# Fitting a nanobody to a PRD domain: substitutions at the CDR1, CDR2 and CDR3 contacts

## The starting design and how it sits

The target is a PRD domain-containing protein from Propionibacteriaceae, and the sequence used here may be just one domain of it. The binder is a nanobody, a single antibody domain that reaches its target mainly through three loops, CDR1 to CDR3.

Target sequence: MSSDTTSADVVALAEQVQERLPEPLPDVTQLWRTLEVLQPGLEQRGWHMNDTQRLALATHLAAAVRRFATGEQVAAIDPVFFSEVSDDAMALAGELLAPIQQTPDIQIEEKFLVAVHLDAAQIS

Starting binder sequence: EVQLVESGGGVVQPGGSLRLSCVASRITYRDSVRAWYRQTPGNQRDWLATIFTETFIRYADSVKGRFTVSRDNAKNTVYLQMNSLRPEDTALYYCRDFDTNYWGQGTLVTVSS

Predicted complex (target, then binder):
């Protein structure tokens, strides 16, 4: 059963991320918004991530927050790789990015990179 | 803001091995997606391998079985282990960070026949 106490877990995870960055995010609440989506999204799918995997994904999402704020984009990725992630991982990736994306259309690469973290956690 | 520094290039005989390193500084989140490319004069950079996560690594067909990517997150370093080197592997080798779209300056590998 999901619990609203995930906000406290979200804050703690975001603090761990901030300590790993060369510069903390100027507005950590954007990171909170995306991280609040993660645990419910995993539970809906019967998925799990350990602490190391969650920290890796959260760190990637912090980089995404910064990219969206500055207008920077991730590098183009050969489209042949997009089929290597599941549709469910792509869907959750979209849900994670929606609260922080600055435009309605973001690079498919952004969704793909998040989806890789989600699918990789389920495989190993 | 992000700086990538490749090292480990050098001169090696055919059949030899080298290990290249890509150290990221100032980015310091250690789980970024990184890739290796190489370039010969007059040509576009050729993709060699990408480490998306420790369990999701992909290679170009031309290097599968000979090249291996690994990561040491404590050192914020991605490695390219190159085995069974051939003269056609002679190139300037680049590391790229996909999260910031930044490139390093490259490290030269020469495989002399």
């Amino acid at each position: 059963m999901s619990s609203d106490t995930t906000s406290a877990d979200v804050v703690a995870l975001a603090e761990q991320v901030q300590e790993r960055l060369p510069e903390p995010l100027p507005d950590v609440t954007q990171l909170w918004r995306t991280l609040e989506v993660l645990q419910p999204g995993l539970e809906q799918r019967g998925w799990h991530m350990n602490d190391t995997q969650r920290l890796a994904l959260a760190t990637h999402l912090a980089a995404a927050v910064r990219r969206f704020a500055t207008g920077e984009q991730v590098a183009a990725i050969d489209p042949v790789f997009f089929s290597e992630v599941s549709d469910d991982a792509m869907a959750l990736a979209g849900e994670l990015l929606a609260p922080i994306q600055q435009t309605p259309d973001i690079q498919i690469e952004e969704k793909f990179l998040v989806a890789v973290h989600l699918d990789a956690a389920q495989i190993s | 803001e992000v700086q990538l520094v490749e090292s480990g290039g050098g001169v090696v005989q055919p059949g030899g091995s080298l290990r290249l390193s890509c150290v990221a500084s100032r980015i310091t989140y250690r789980d970024s997606v990184r890739a290796w490319y190489r370039q010969t004069p007059g040509n576009q950079r050729d993709w060699l391998a990408t480490i998306f996560t420790e369990t999701f690594i992909r290679y170009a067909d031309s290097v599968k079985g000979r090249f291996t990517v690994s990561r040491d997150n404590a050192k914020n370093t991605v490695y390219l282990q190159m085995n069974s080197l051939r003269p056609e592997d002679t190139a300037l080798y680049y590391c790229r960070d996909f999260d910031t779209n930044y490139w390093g300056q490259g490290t030269l590998v020469t495989v002399s026949s």

Residues are numbered sequentially along each chain, not by an antibody scheme. Structures and outcomes alike are computed: each verdict reports how a structure prediction model sees the interface, and nothing here has been measured at the bench.

In the starting model, the binder lies across several target helices and a nearby loop. From CDR1, Y29 rests on target T59 and A63, D31 forms a salt bridge with R20 and touches A56, and V33 meets L113. CDR2 supplies F52, against target F112 and V116; T53, near H117 and A120; F56, on E84 and V116; and R58, which lies on F81 and forms a salt bridge with E84. Framework residue W47 also meets F81. In CDR3, R96, F98 and N101 contact target A75, with F98 reaching I77 as well. D99 hydrogen-bonds to H60, and its backbone hydrogen-bonds to R67.

Below, "the template" is the best design so far, beginning with this one. A variant replaces it only when its predicted binding is better.

## F52V

The F52V variant is predicted to show far weaker binding than the template, which stays unchanged. F52 is a CDR2 side chain resting on target F112 and V116. With valine there, the model no longer settles on a trustworthy placement, so no new contacts can be read. A likely reason is size: valine is smaller and has no aromatic ring to set against this oily surface.

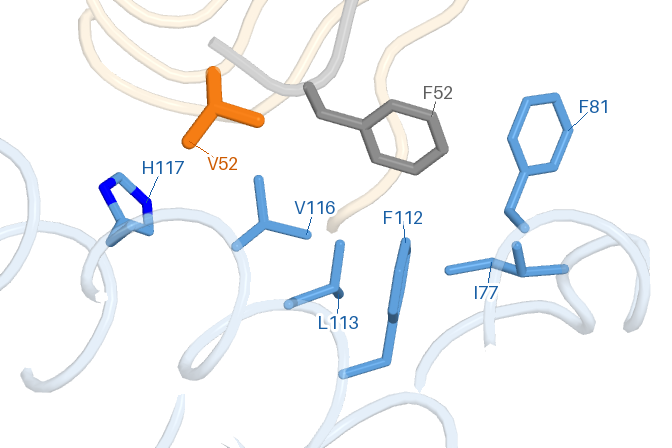
F52V beside target residues F112, V116 and L113, with the old side chain in gray, the new one in orange and the target in blue. Dashes in these pictures mark polar contacts in a single prediction; the description keeps to bonds found in a majority of the models.

## D31I

It is through D31I that the binder is modified, and its predicted affinity for the target falls; the template is kept. In CDR1, D31 pairs its negative charge with target R20 and touches A56. The position of I31 is too uncertain to assign contacts. Plausibly, an oily, uncharged side chain is a poor match for a spot facing arginine's positive charge.

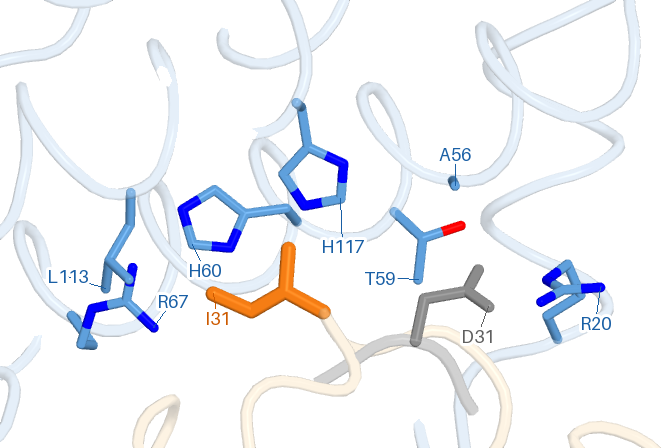
D31I laid onto the earlier design's pose, near target residues R20 and A56.

## R58S

Judged against the template, R58S confers greatly diminished predicted binding, and it is not carried forward. R58, in CDR2, does two jobs: it lies along target F81 and forms a salt bridge with E84. Serine is short and uncharged, so it probably cannot do either well. The model offers no reliable position for it.

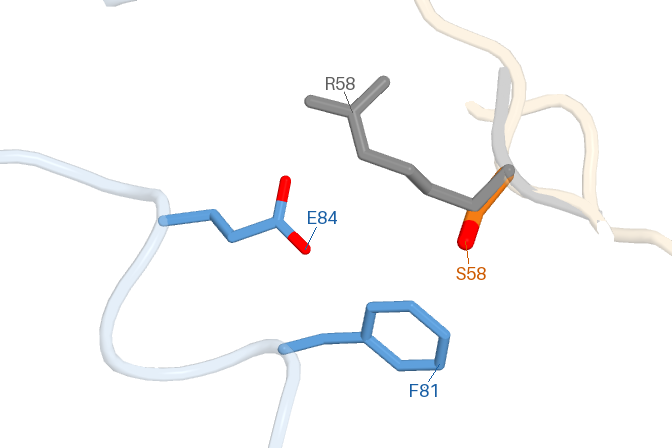
R58S laid onto the earlier design's pose, with target residues F81 and E84.

## R58I

The R58I variant is predicted to show far weaker binding than the template, which again stands. The residue replaced is the same arginine, in contact with target F81 and E84. Isoleucine is oily enough to suit F81 but has no charge to offer E84, which may be what costs it. Its modelled pose is too unsure to show which contacts survive.

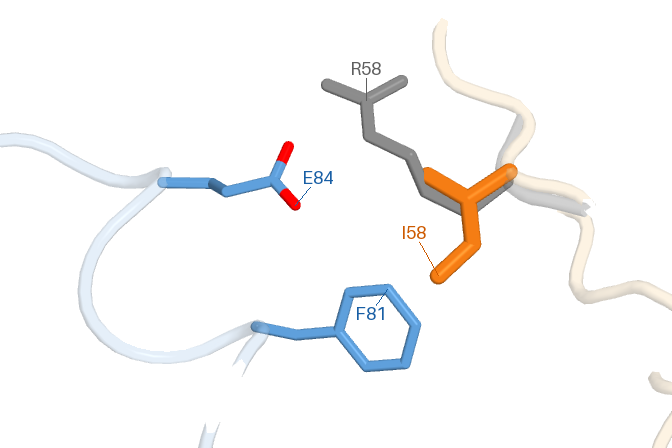
R58I laid onto the earlier design's pose, with target residues F81 and E84.

## F52D

It is through F52D that the binder is modified, and its predicted affinity for the target falls steeply. The template does not change. Here the CDR2 ring against target F112 and V116 gives way to a small, negatively charged group. Burying a charge against oily side chains is generally costly, which probably explains the drop. No dependable placement emerges for D52.

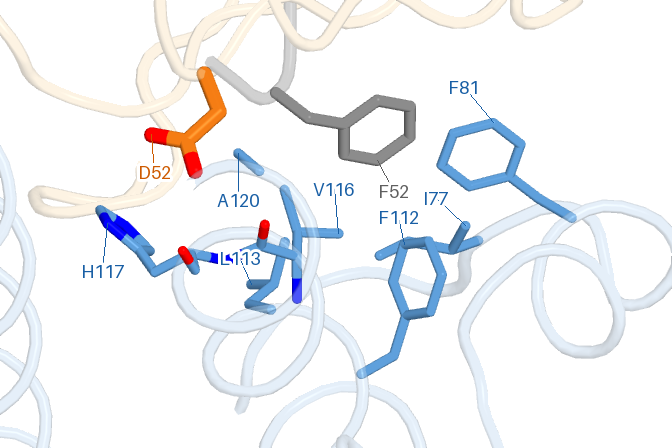
F52D beside target residues F112, V116 and neighbors including L113 and F81.

## N101T

Judged against the template, N101T confers essentially no change in predicted binding, so the template is retained. N101 sits in CDR3 against target A75. T101 is modelled touching E72 instead, while F52, over in CDR2, picks up a contact with F81. Both side chains are small and polar, which may be why the exchange matters so little.

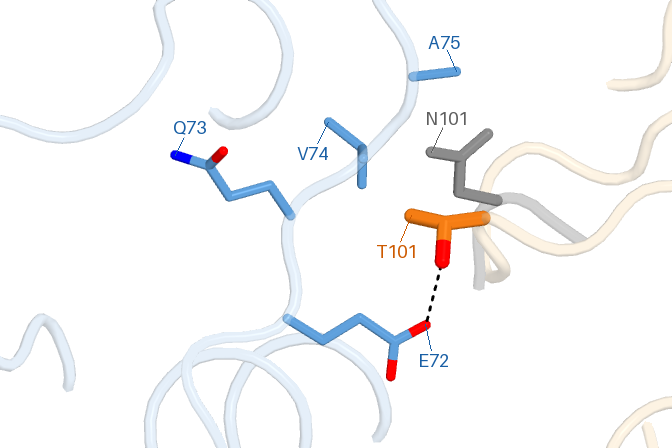
N101T near target residues E72, Q73, V74 and A75.

## T53D + R58K

The T53D + R58K variant is predicted to show far weaker binding than the template, which is kept. Both positions are in CDR2: T53 lies by target H117 and A120, and R58 bridges to E84 while resting on F81. Neither new side chain is placed with confidence. Lysine preserves the positive charge, whereas D53 adds a negative one, but with both changed together the loss cannot be assigned to either.

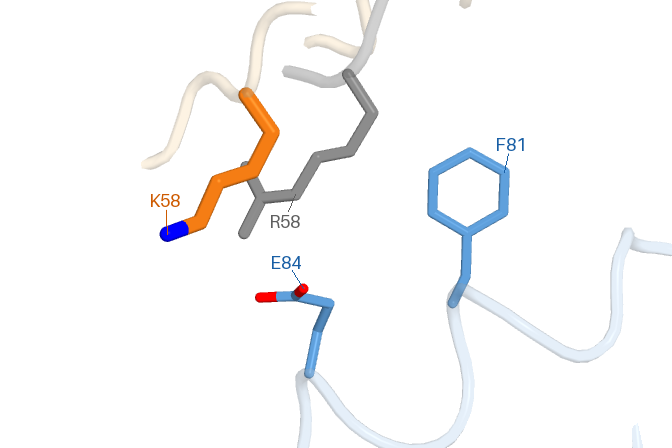
R58K, one of the two substitutions, with target residues F81 and E84.

## D99N

It is through D99N that the binder is modified, and its predicted affinity for the target rises. This variant becomes the new template. In CDR3, N99 keeps the hydrogen bond to target H60, though the backbone hydrogen bond to R67 is no longer seen. Elsewhere, F52 gains I77 and F81 and gives up V116. Asparagine is the neutral counterpart of aspartate, but these contacts do not clearly explain why it should help.

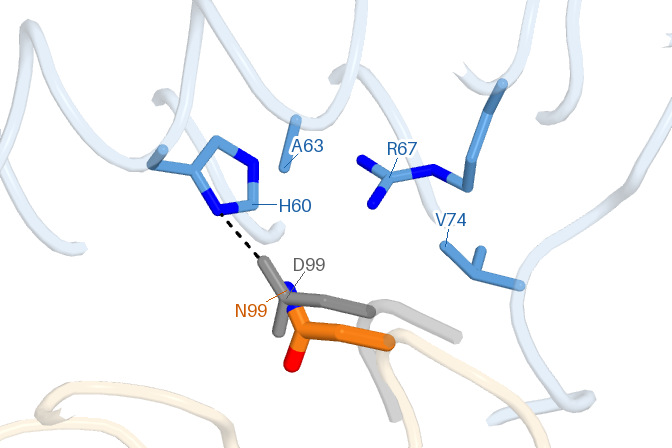
D99N near target residues H60, A63, R67 and V74.

## F56P

Judged against the template, now carrying N99, F56P confers greatly diminished predicted binding and is dropped. F56 is a CDR2 ring that touches target E84, V85, F112 and V116. Proline is smaller and not aromatic, so it likely covers much less of that surface. The model gives P56 no firm position, leaving its actual contacts unknown.

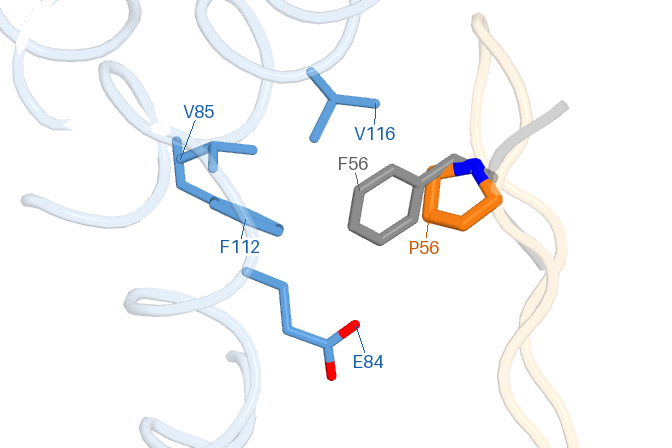
F56P laid onto the earlier design's pose, with target residues E84, V85, F112 and V116.

## F52L

The F52L variant is predicted to show far weaker binding than the template, which remains in place. In this template, F52 reaches target I77, F81, F112 and L113. Leucine is oily too, but it lacks the flat aromatic ring, and that difference may be decisive on a surface that includes two phenylalanines. Where L52 would sit is left unresolved.

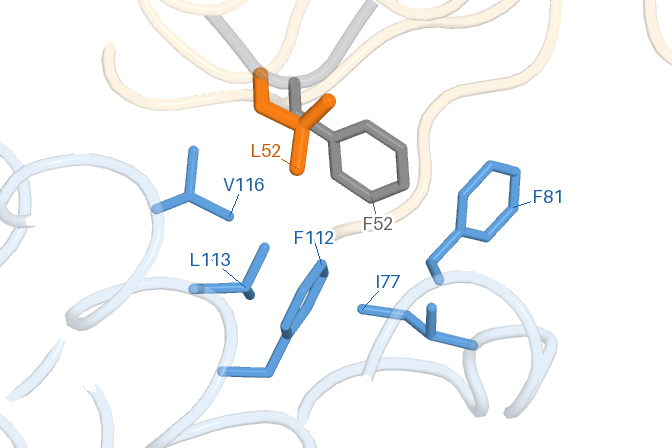
F52L beside target residues I77, F81, F112, L113 and V116.

## R58Y

It is through R58Y that the binder is modified, and its predicted affinity for the target falls sharply; the template holds. R58 still rests on target F81 and E84 and keeps its salt bridge with the latter. Tyrosine brings a ring that could suit F81, but no positive charge for E84, a probable reason for the loss. The predicted pose is too weak to confirm any contact.

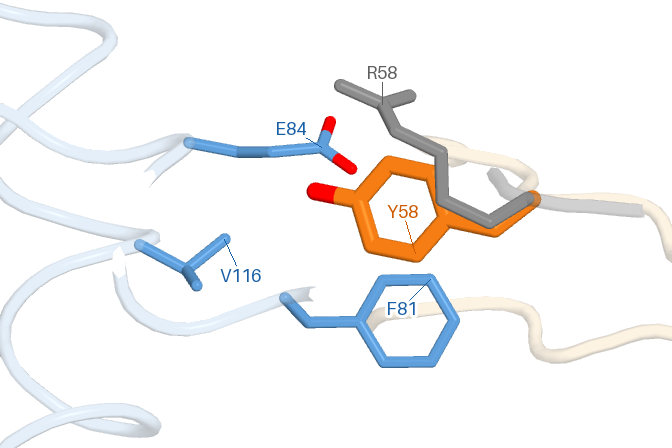
R58Y laid onto the earlier design's pose, with target residues F81, E84 and V116.

## R58F + N101H

Judged against the template, R58F + N101H confers greatly diminished predicted binding, and neither substitution is kept. F58 removes the charge that pairs with target E84, while H101 replaces a CDR3 asparagine that touches A75. Both new side chains lack a confident placement. Losing the charge at 58 may well contribute, but the pair does not separate the two effects.

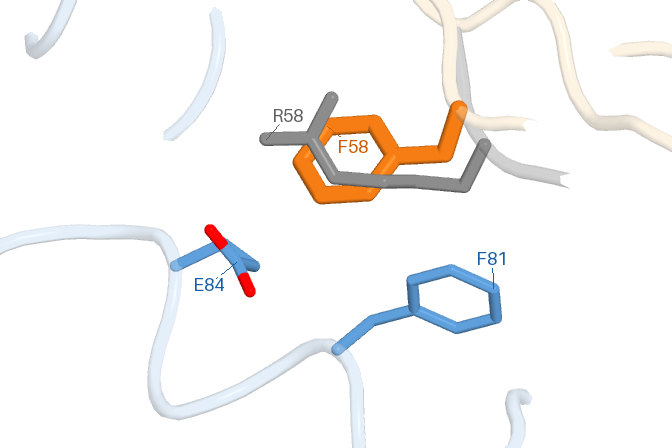
R58F, one of the two substitutions, with target residues F81 and E84.

## F56L + N101D

The F56L + N101D variant is predicted to show far weaker binding than the template, which is retained. This time the contacts can be read. L56 holds on to target E84 but loses V85, F112 and V116, whereas D101 stays against A75. F52 also shifts, gaining V116 and losing I77 and L113. Leucine's smaller, non-aromatic side chain may account for the thinner CDR2 contact, though N101D could also play a part in the outcome.

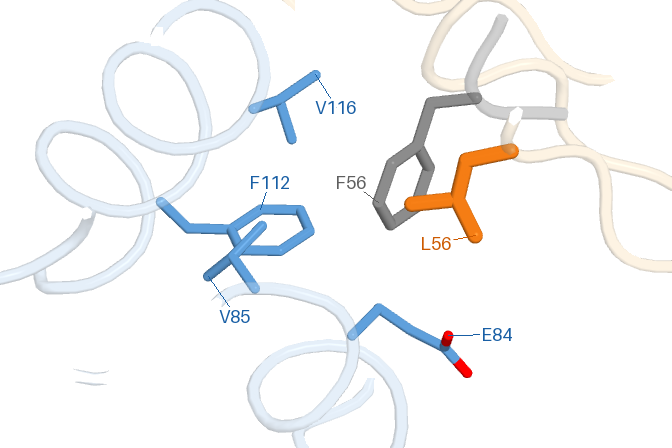
F56L, one of the two substitutions, with target residues E84, V85, F112 and V116.

## T53N

It is through T53N that the binder is modified, and its predicted affinity for the target falls, so the template is unchanged. T53 rests on target V116 in CDR2. The N53 side chain instead hydrogen-bonds to the backbone of V116. That looks like a gain, yet the prediction goes the other way; perhaps the more polar asparagine fits less comfortably beside an oily valine.

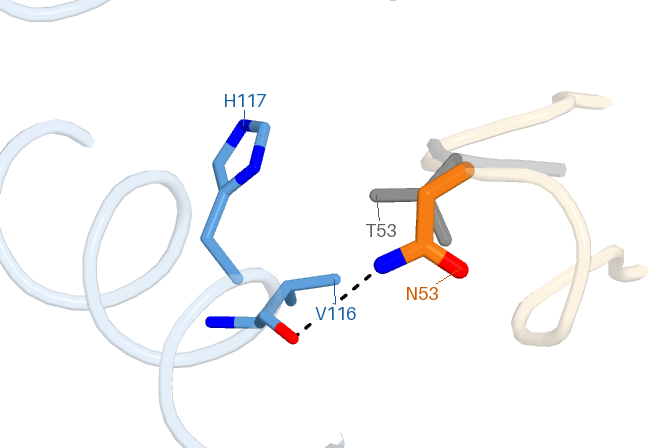
T53N with target residues V116 and H117.

## F98W

Judged against the template, F98W confers improved predicted binding and becomes the new template. F98, in CDR3, touches target A75 and I77 and shares a backbone-to-backbone hydrogen bond with A75. W98 keeps all of this and adds F81, while F52 trades I77 for V116. Tryptophan's larger aromatic surface probably helps it cover more of this oily patch.

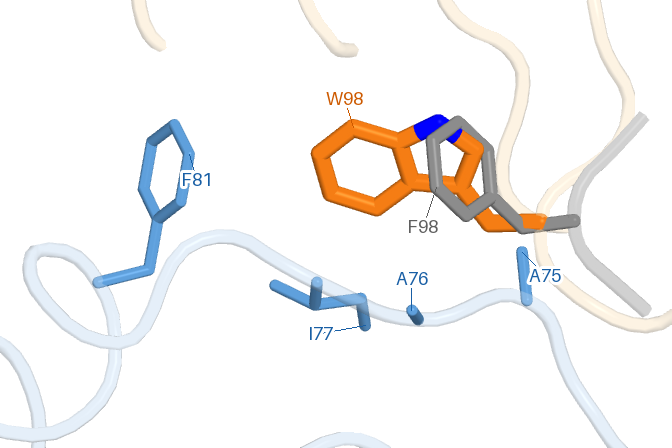
F98W with target residues A75, A76, I77 and F81.

## D31G + N99E

The D31G + N99E variant is predicted to show stronger binding than the template, and it takes over that role. In CDR1, G31 gives up the salt bridge with target R20 and makes no steady contact of its own. In CDR3, E99 keeps the hydrogen bond to H60, packs against it, and forms a salt bridge with R67. That new pairing of opposite charges may outweigh the one lost, but the two substitutions were not tested apart.

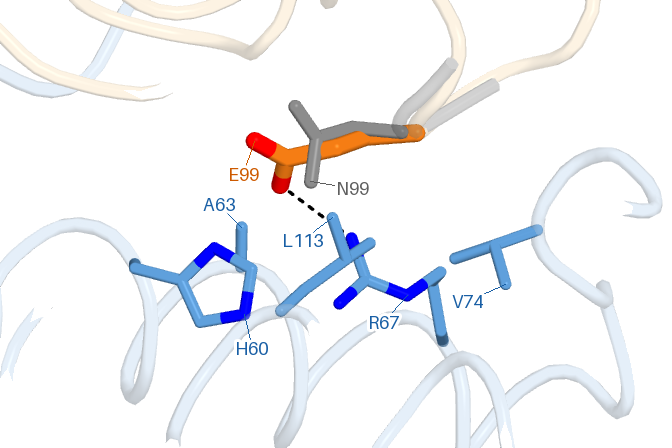
N99E, one of the two substitutions, near target residues H60, A63, R67, V74 and L113.

## The final design

The last template is the overall best, and it is predicted to bind far better than the starting design. It differs from the start by D31G, F98W and D99E, the last reached by way of asparagine.

Final binder sequence: EVQLVESGGGVVQPGGSLRLSCVASRITYRGSVRAWYRQTPGNQRDWLATIFTETFIRYADSVKGRFTVSRDNAKNTVYLQMNSLRPEDTALYYCRDWETNYWGQGTLVTVSS

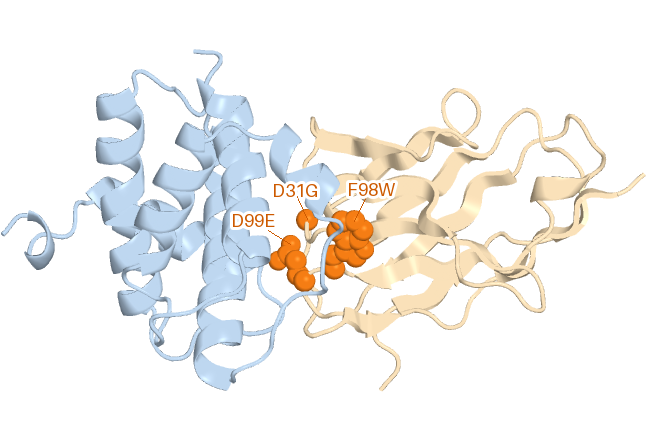
The whole final complex, with the target in pale blue, the binder in pale orange and the side chains that differ from the start as orange spheres.

## What this target wants from a binder

The predictions favor a broad aromatic face flanked by well-placed charges.

Position 52 calls for phenylalanine, which in the final model meets target F81, F112 and L113. Valine, leucine and aspartate are all predicted to do far worse there, so neither oiliness alone nor a charge is enough. Position 56 also appears to want its phenylalanine, now against V85 and V116: proline is far worse, and leucine does poorly too, though only alongside N101D. At 98, tryptophan is preferred to phenylalanine beside A75 and I77.

Position 58 favors arginine, which combines contact with F81 and a salt bridge to E84. Serine, isoleucine and tyrosine each lose heavily. Phenylalanine and lysine do as well, but only in pairs, so whether lysine's positive charge could suffice remains an open question.

Position 99 wants a side chain that can hydrogen-bond to H60. Asparagine is favored over aspartate, and glutamate, which also pairs with R67, is favored over asparagine when it arrives with D31G. At 31, isoleucine is best avoided; glycine is acceptable in that pairing, so the salt bridge with R20 seems dispensable there.

Threonine is the safer choice at 53, since asparagine is worse and aspartate appears only in a pair that does far worse. Position 101 tolerates threonine as readily as asparagine, while histidine and aspartate have no clean test. Y29 and W47 keep their contacts in the final model, but neither was varied, so their importance is only suggested.